The target is a bacterial acetyltransferase.

Target sequence: MIRKFKETDLNSIMKLWLETNISAHDFIDEKYWRSNYEKVREMMPKATIYVYEDNSIKGFTGLSGNYIAGIFVEADSQSKGIGKALLDYIKGINEELILHVL

Starting minibinder: EEIALNLEGDDDDLARLVAFALGLDEDDLEDFDDYFELLRMYRENDGDVDTYEVVFVDRDGDLYFLSFEVDDDGRATVRELRIRIR

All structures and outcomes here are computed predictions rather than measurements.

## Design 1

Q: Do the binder swaps D31->Q and L81->Y weaken or strengthen predicted binding?

A: They weaken it greatly. Loop residue D31 only grazes target K84, while L81, in the binder's fourth strand, forms a backbone hydrogen bond with target L99. With both swaps, the binder cannot be placed reliably. A bulky tyrosine may disturb the strand pairing, though neither swap is tested alone.

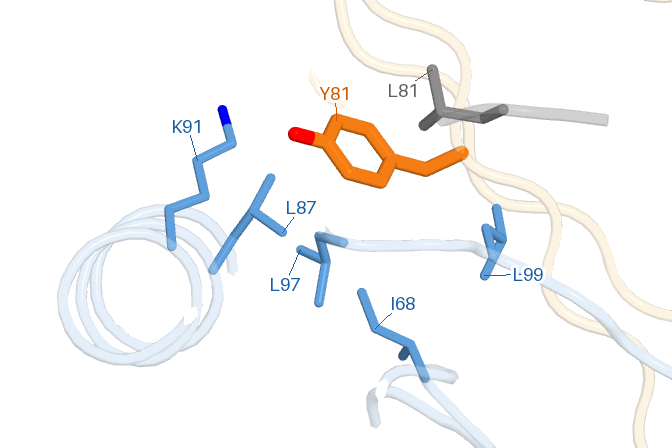
L81->Y, with the old side chain gray, the new one orange, and target I68, L87, K91, L97 and L99 blue. These views use one predicted model apiece and draw its polar contacts as dashes; only those that persist from model to model count as bonds in the text.

## Design 2

Q: How do L22->A and E30->R change predicted binding?

A: They erode it severely. L22, in the binder's first helix, rests against target I71, and loop residue E30 brushes target S79. The variant has no dependable bound position. Alanine removes hydrophobic surface and arginine reverses a charge, so either could be responsible.

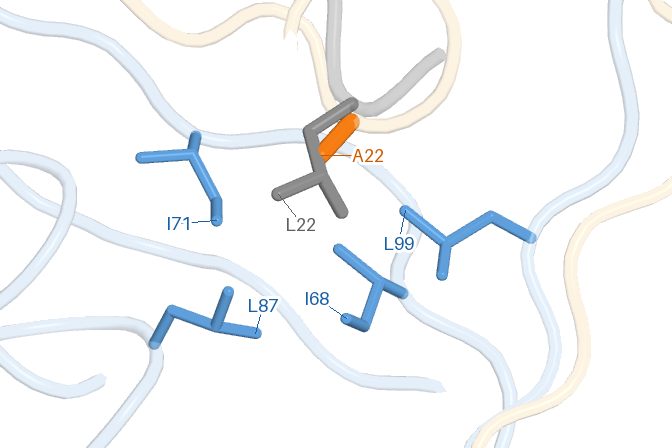
L22->A with target I68, I71, L87 and L99.

## Design 3

Q: Before D31->Y and L81->F go on the order sheet, are they expected to hurt binding?

A: Yes, predicted binding suffers badly. The light touch on target K84 and the backbone bond to target L99 give way to an uncertain placement. Both aromatic replacements for L81 fare poorly, which suggests limited room beside the paired strands, but each comes with a swap at D31.

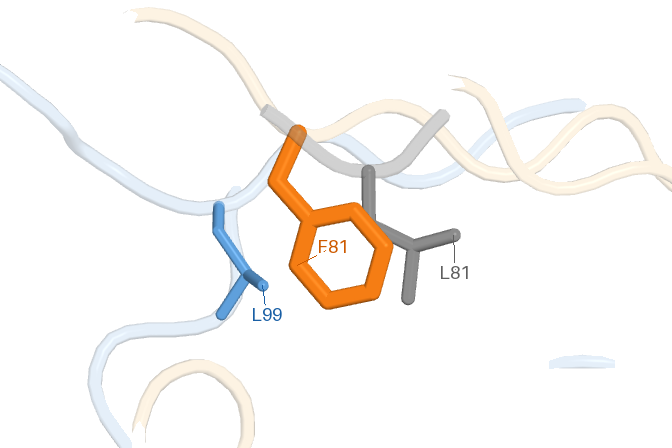
L81->F beside target L99.

## Design 4

Q: Weaker or stronger in the prediction: the binder with D27->M and Y64->L?

A: Much weaker. Y64, in the third strand, hydrogen-bonds to target K91, while loop residue D27 just reaches target S79. No trustworthy complex emerges after the swaps. Leucine lacks the hydroxyl that engages the lysine, a plausible cause, although methionine may contribute too.

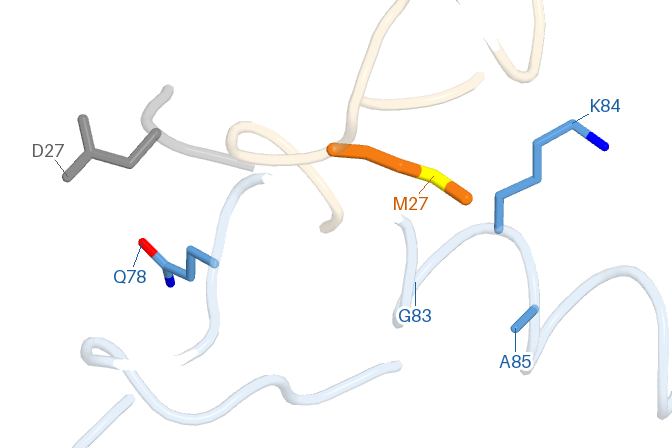
D27->M, with the variant laid onto the earlier design's pose, near target Q78, G83, K84 and A85.

## Design 5

Q: True or false: D10->T strengthens predicted binding?

A: False; it is essentially unchanged. Neither aspartate nor threonine at this loop position keeps a lasting contact with the target. Elsewhere, binder D31 settles against target K84 without evident benefit, and the swap is not kept.

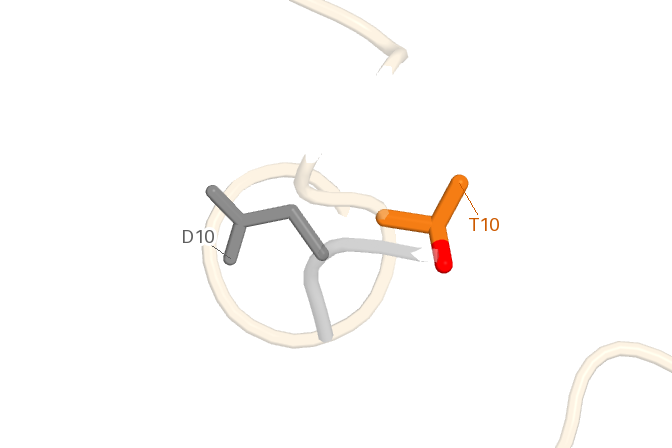
D10->T, with the old binder laid onto the new pose and no target residue near enough to draw.

## Design 6

Q: Does D62->E weaken or strengthen modelled binding?

A: It weakens it sharply. D62, in the third strand, lies against target K91 and forms a salt bridge with it. Glutamate preserves the charge, yet the binder's placement becomes unreliable. Its side chain is one methylene longer, so this site probably depends on geometry as well as charge.

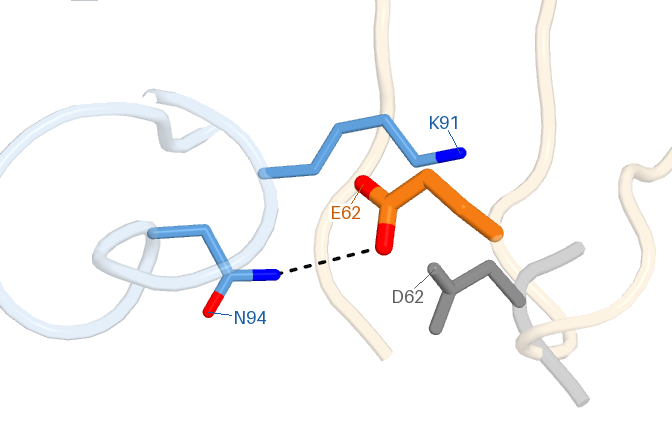
D62->E with target K91 and N94.

## Design 7

Q: Briefly, what does L24->Y do to predicted binding?

A: It erodes it. Loop residue L24 makes a hydrophobic contact with target I71, whereas the tyrosine variant finds no convincing bound arrangement. A larger ring with a polar tip may fit this patch poorly.

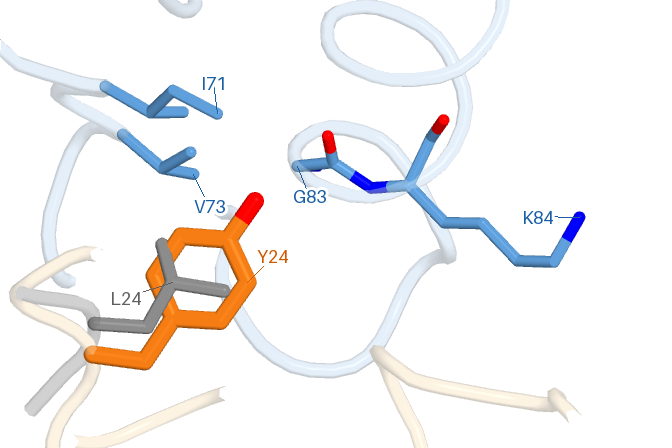
L24->Y among target I71, V73, G83 and K84.

## Design 8

Q: Before I order I83->V, is it predicted to hurt binding?

A: Yes, and by a lot. I83 pairs its backbone with target L97, and with valine the complex is no longer predicted with confidence. Valine offers the same backbone groups and also suits strands, so the lost side-chain carbon may provide packing that supports the pairing.

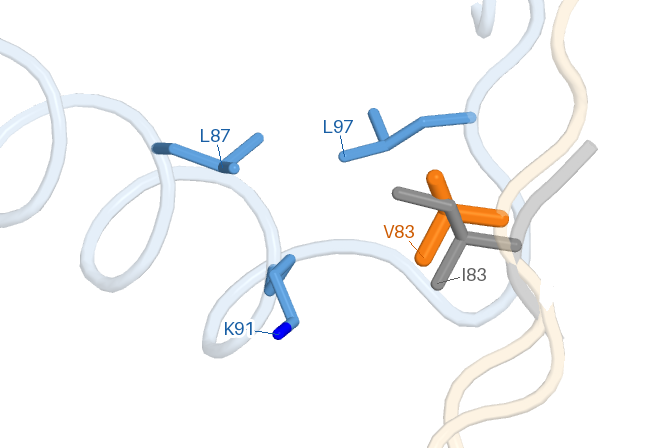
I83->V near target L87, K91 and L97.

## Design 9

Q: Is the binder with E1->Q predicted to be weaker or stronger?

A: Stronger, and it replaces the starting sequence as the best design so far. Neither side chain at the binder's N-terminus holds a steady contact with the target here. The swap removes a negative charge from a very acidic binder, but the contacts do not explain the gain.

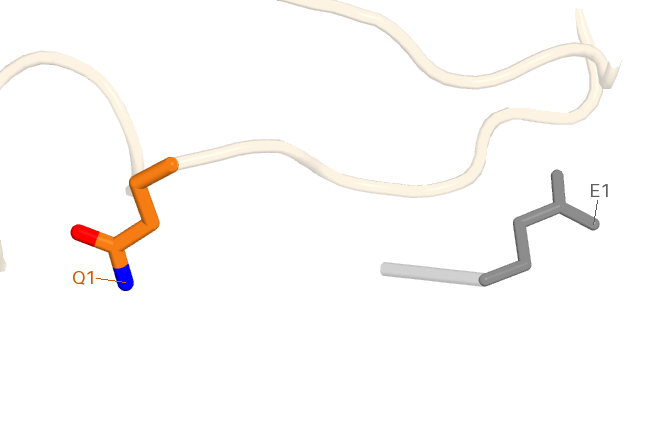
E1->Q, with the old binder laid onto the new pose and no target residue within drawing range.

## Design 10

Q: True or false: adding D27->N and V78->P strengthens predicted binding?

A: True, it improves, and both swaps carry forward. N27 lies against target S79, as D27 does in the preceding best design. In the fourth strand, P78 only skims target V101, where valine makes fuller contact. Reduced charge or a stiffer backbone might help, but the contacts show no clear cause and neither swap can take sole credit.

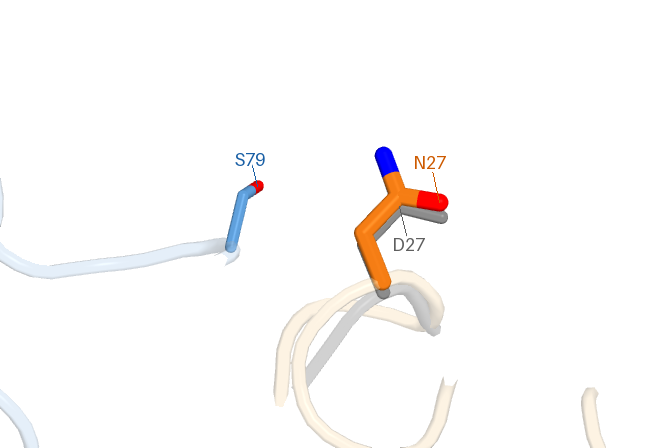
D27->N beside target S79.

## Design 11

Q: In short, how do A21->L and F32->L change computed binding?

A: They leave it about as is, and neither is kept. A21 in the first helix scarcely reaches target L99 and V101, whereas L21 presses against V101. In the loop, F32 contacts target K84 and L87, and the smaller L32 loses both.

Elsewhere, binder L22 gains target L87 and binder D25 gains target S79, while binder D28 leaves target Q78 and binder D60 nears the like-charged target D88. The gains and losses may cancel.

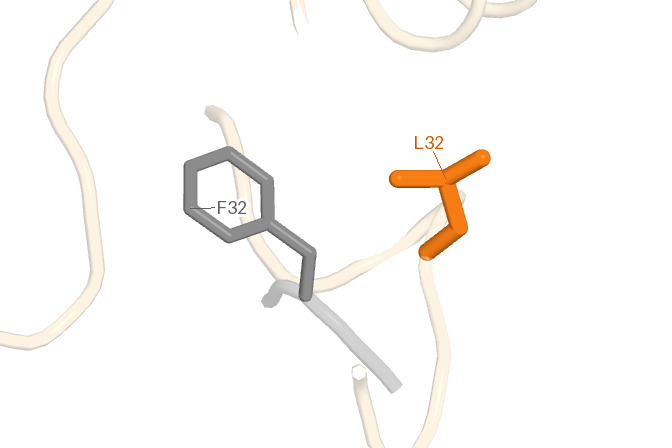
F32->L, with the old binder laid onto the new pose and no target residue close enough to show.

## Design 12

Q: Do D58->N and P78->A weaken or strengthen predicted binding?

A: They weaken it greatly. D58, in the second strand, forms a salt bridge with target K91, which neutral N58 hardly touches. Binder D62 also loses its packing against that lysine. Alanine at 78, like proline, only grazes target V101. The disrupted lysine site is the likelier cause, though the swaps are not separated.

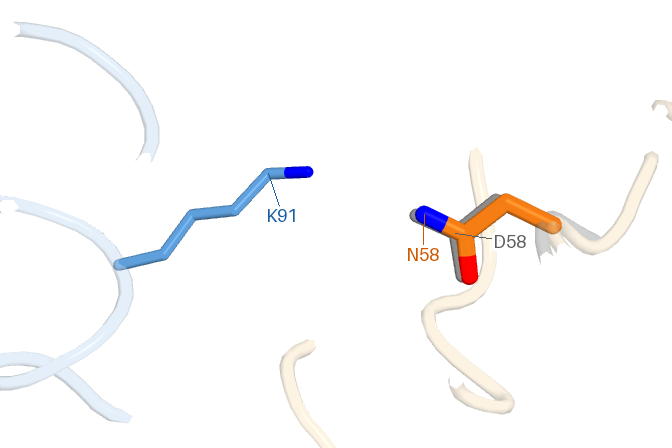
D58->N beside target K91.

## Design 13

Q: Before L24->I joins the order sheet, is it expected to hurt binding?

A: No, it is essentially neutral in the prediction, and it is not kept. Both isomers sit against target I71 and G83, consistent with their similar size and hydrophobicity. Binder D28 trades its contact with target Q78 for hydrogen bonds to the backbone of target G81 and G83, with no net benefit.

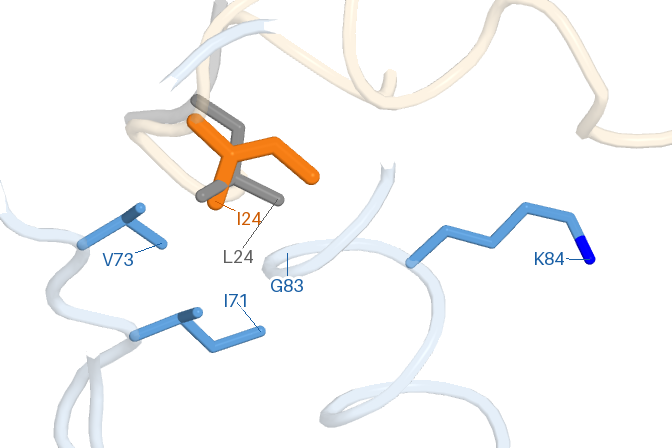
L24->I among target I71, V73, G83 and K84.

## Design 14

Q: Weaker or stronger, as modelled: the binder with E80->R and R82->L?

A: Weaker. Both positions lie in the fourth strand. R80 still touches target H100 but lacks the hydrogen bond that E80 makes to it. L82 still rests on target E96 and I98 but cannot form the salt bridge that R82 makes with E96. Since the packing survives, one or both polar interactions probably matter.

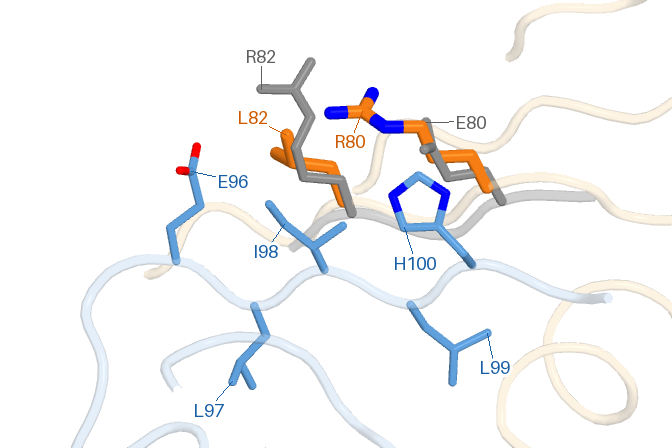
E80->R and R82->L opposite target E96, L97, I98, L99 and H100.

## Design 15

Q: True or false: A19->L strengthens computed binding?

A: True, it improves, making this the best design so far. Position 19, in the first helix, has no persistent target contact before or after. However, binder L22 now meets target L87, and binder D28 moves from target Q78 to S79 and hydrogen-bonds to the backbone of G81. Binder L24 loses target I71, and binder F32 loses target K84. The larger side chain may act indirectly, adjusting how the helix and the following loop sit.

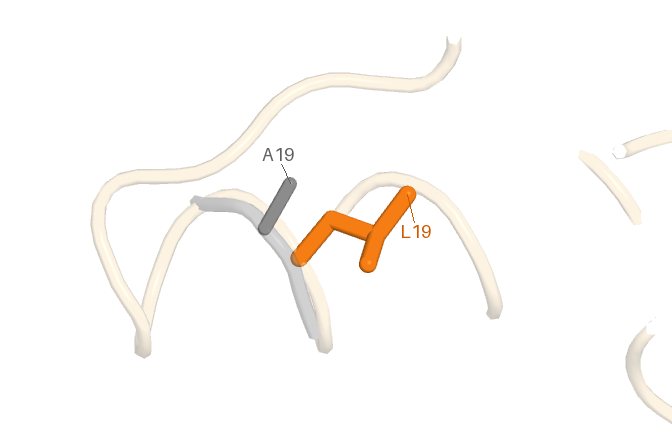
A19->L, with no target residue near enough to draw.

## Design 16

Q: With L19 in place, how does L24->I change predicted binding?

A: It erodes it, so leucine stays. L24 touches target G83, while I24 reaches target I71 as well. Binder D25 gains target Q78 and binder F32 regains target K84. However, D25 loses its hydrogen bond to target S79, and binder D28 loses both its S79 contact and its bond to the backbone of target K80.

The same swap is neutral in design 13. Isoleucine seems to shift the loop in both cases, perhaps at a cost only when there are these hydrogen bonds to lose.

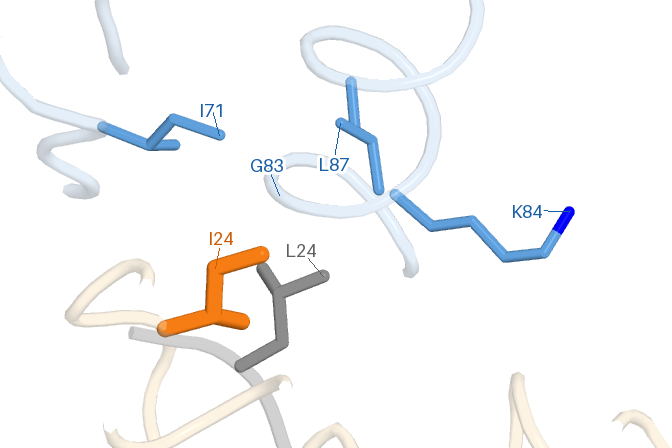
L24->I with target I71, G83, K84 and L87.

## Design 17

Q: Before I order E2->T and L29->Y, are they predicted to hurt binding?

A: No, they are predicted to help, and both are kept. Position 2 makes no steady target contact with either side chain. In the loop, Y29 leans on target K84 just as L29 does. Elsewhere, binder R84 regains a salt bridge with target E96, while binder Y35 loses a hydrogen bond to target K84. An aromatic ring may suit the lysine's long hydrocarbon stem, but its effect cannot be separated from that of E2->T.

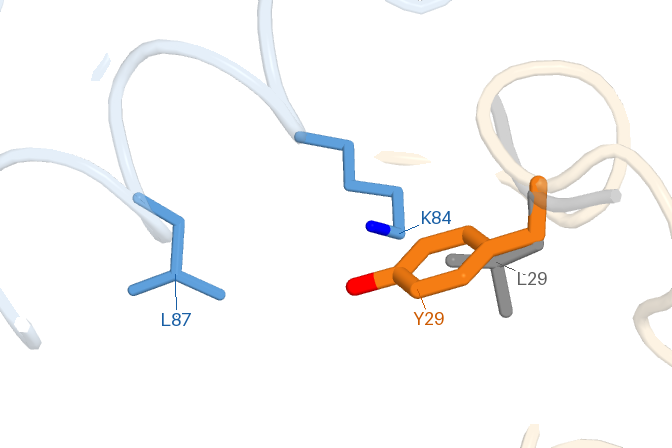
L29->Y beside target K84 and L87.

## The best design overall

Design 17 carries E1->Q, E2->T, A19->L, D27->N, L29->Y and V78->P. It is predicted to bind far better than the starting binder, with a confidently modelled interface in which binder Q1 hydrogen-bonds to the backbone of target A24.

Final sequence: QTIALNLEGDDDDLARLVLFALGLDENDYEDFDDYFELLRMYRENDGDVDTYEVVFVDRDGDLYFLSFEVDDDGRATPRELRIRIR

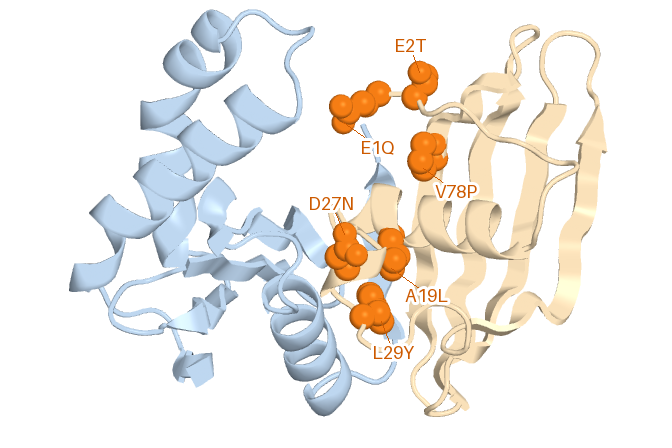
The whole final complex, with the target pale blue, the binder pale orange and the side chains that differ from the start as orange spheres.

## What this target wants

The predictions favor a binder strand that pairs with the target's own, using the backbones of R79, L81, I83 and I85 to bond with target V101, L99, L97 and E95. Isoleucine is preferred to valine at 83, and leucine appears safer than an aromatic at 81. Between these residues, the favored side chains are polar partners: E80 for target H100, and R82 and R84 for target E96.

Target K91 appears to be another anchor, best served by aspartates at binder positions 58 and 62 and a hydrogen-bonding tyrosine at 64. Along target S79 to L87, the predictions favor leucines at binder positions 22 and 24, with D25 and D28 supplying hydrogen bonds. Leucine at 19 helps without a steady target contact, and the best design sets Y29 and Y35 against target K84.

Single swaps argue against lengthening D62, shortening I83, or replacing L24 with tyrosine or, once L19 is present, isoleucine. Paired swaps suggest, less firmly, avoiding a small residue at 22, aromatics at 81, and the loss of polar partners for target K91, E96 and H100.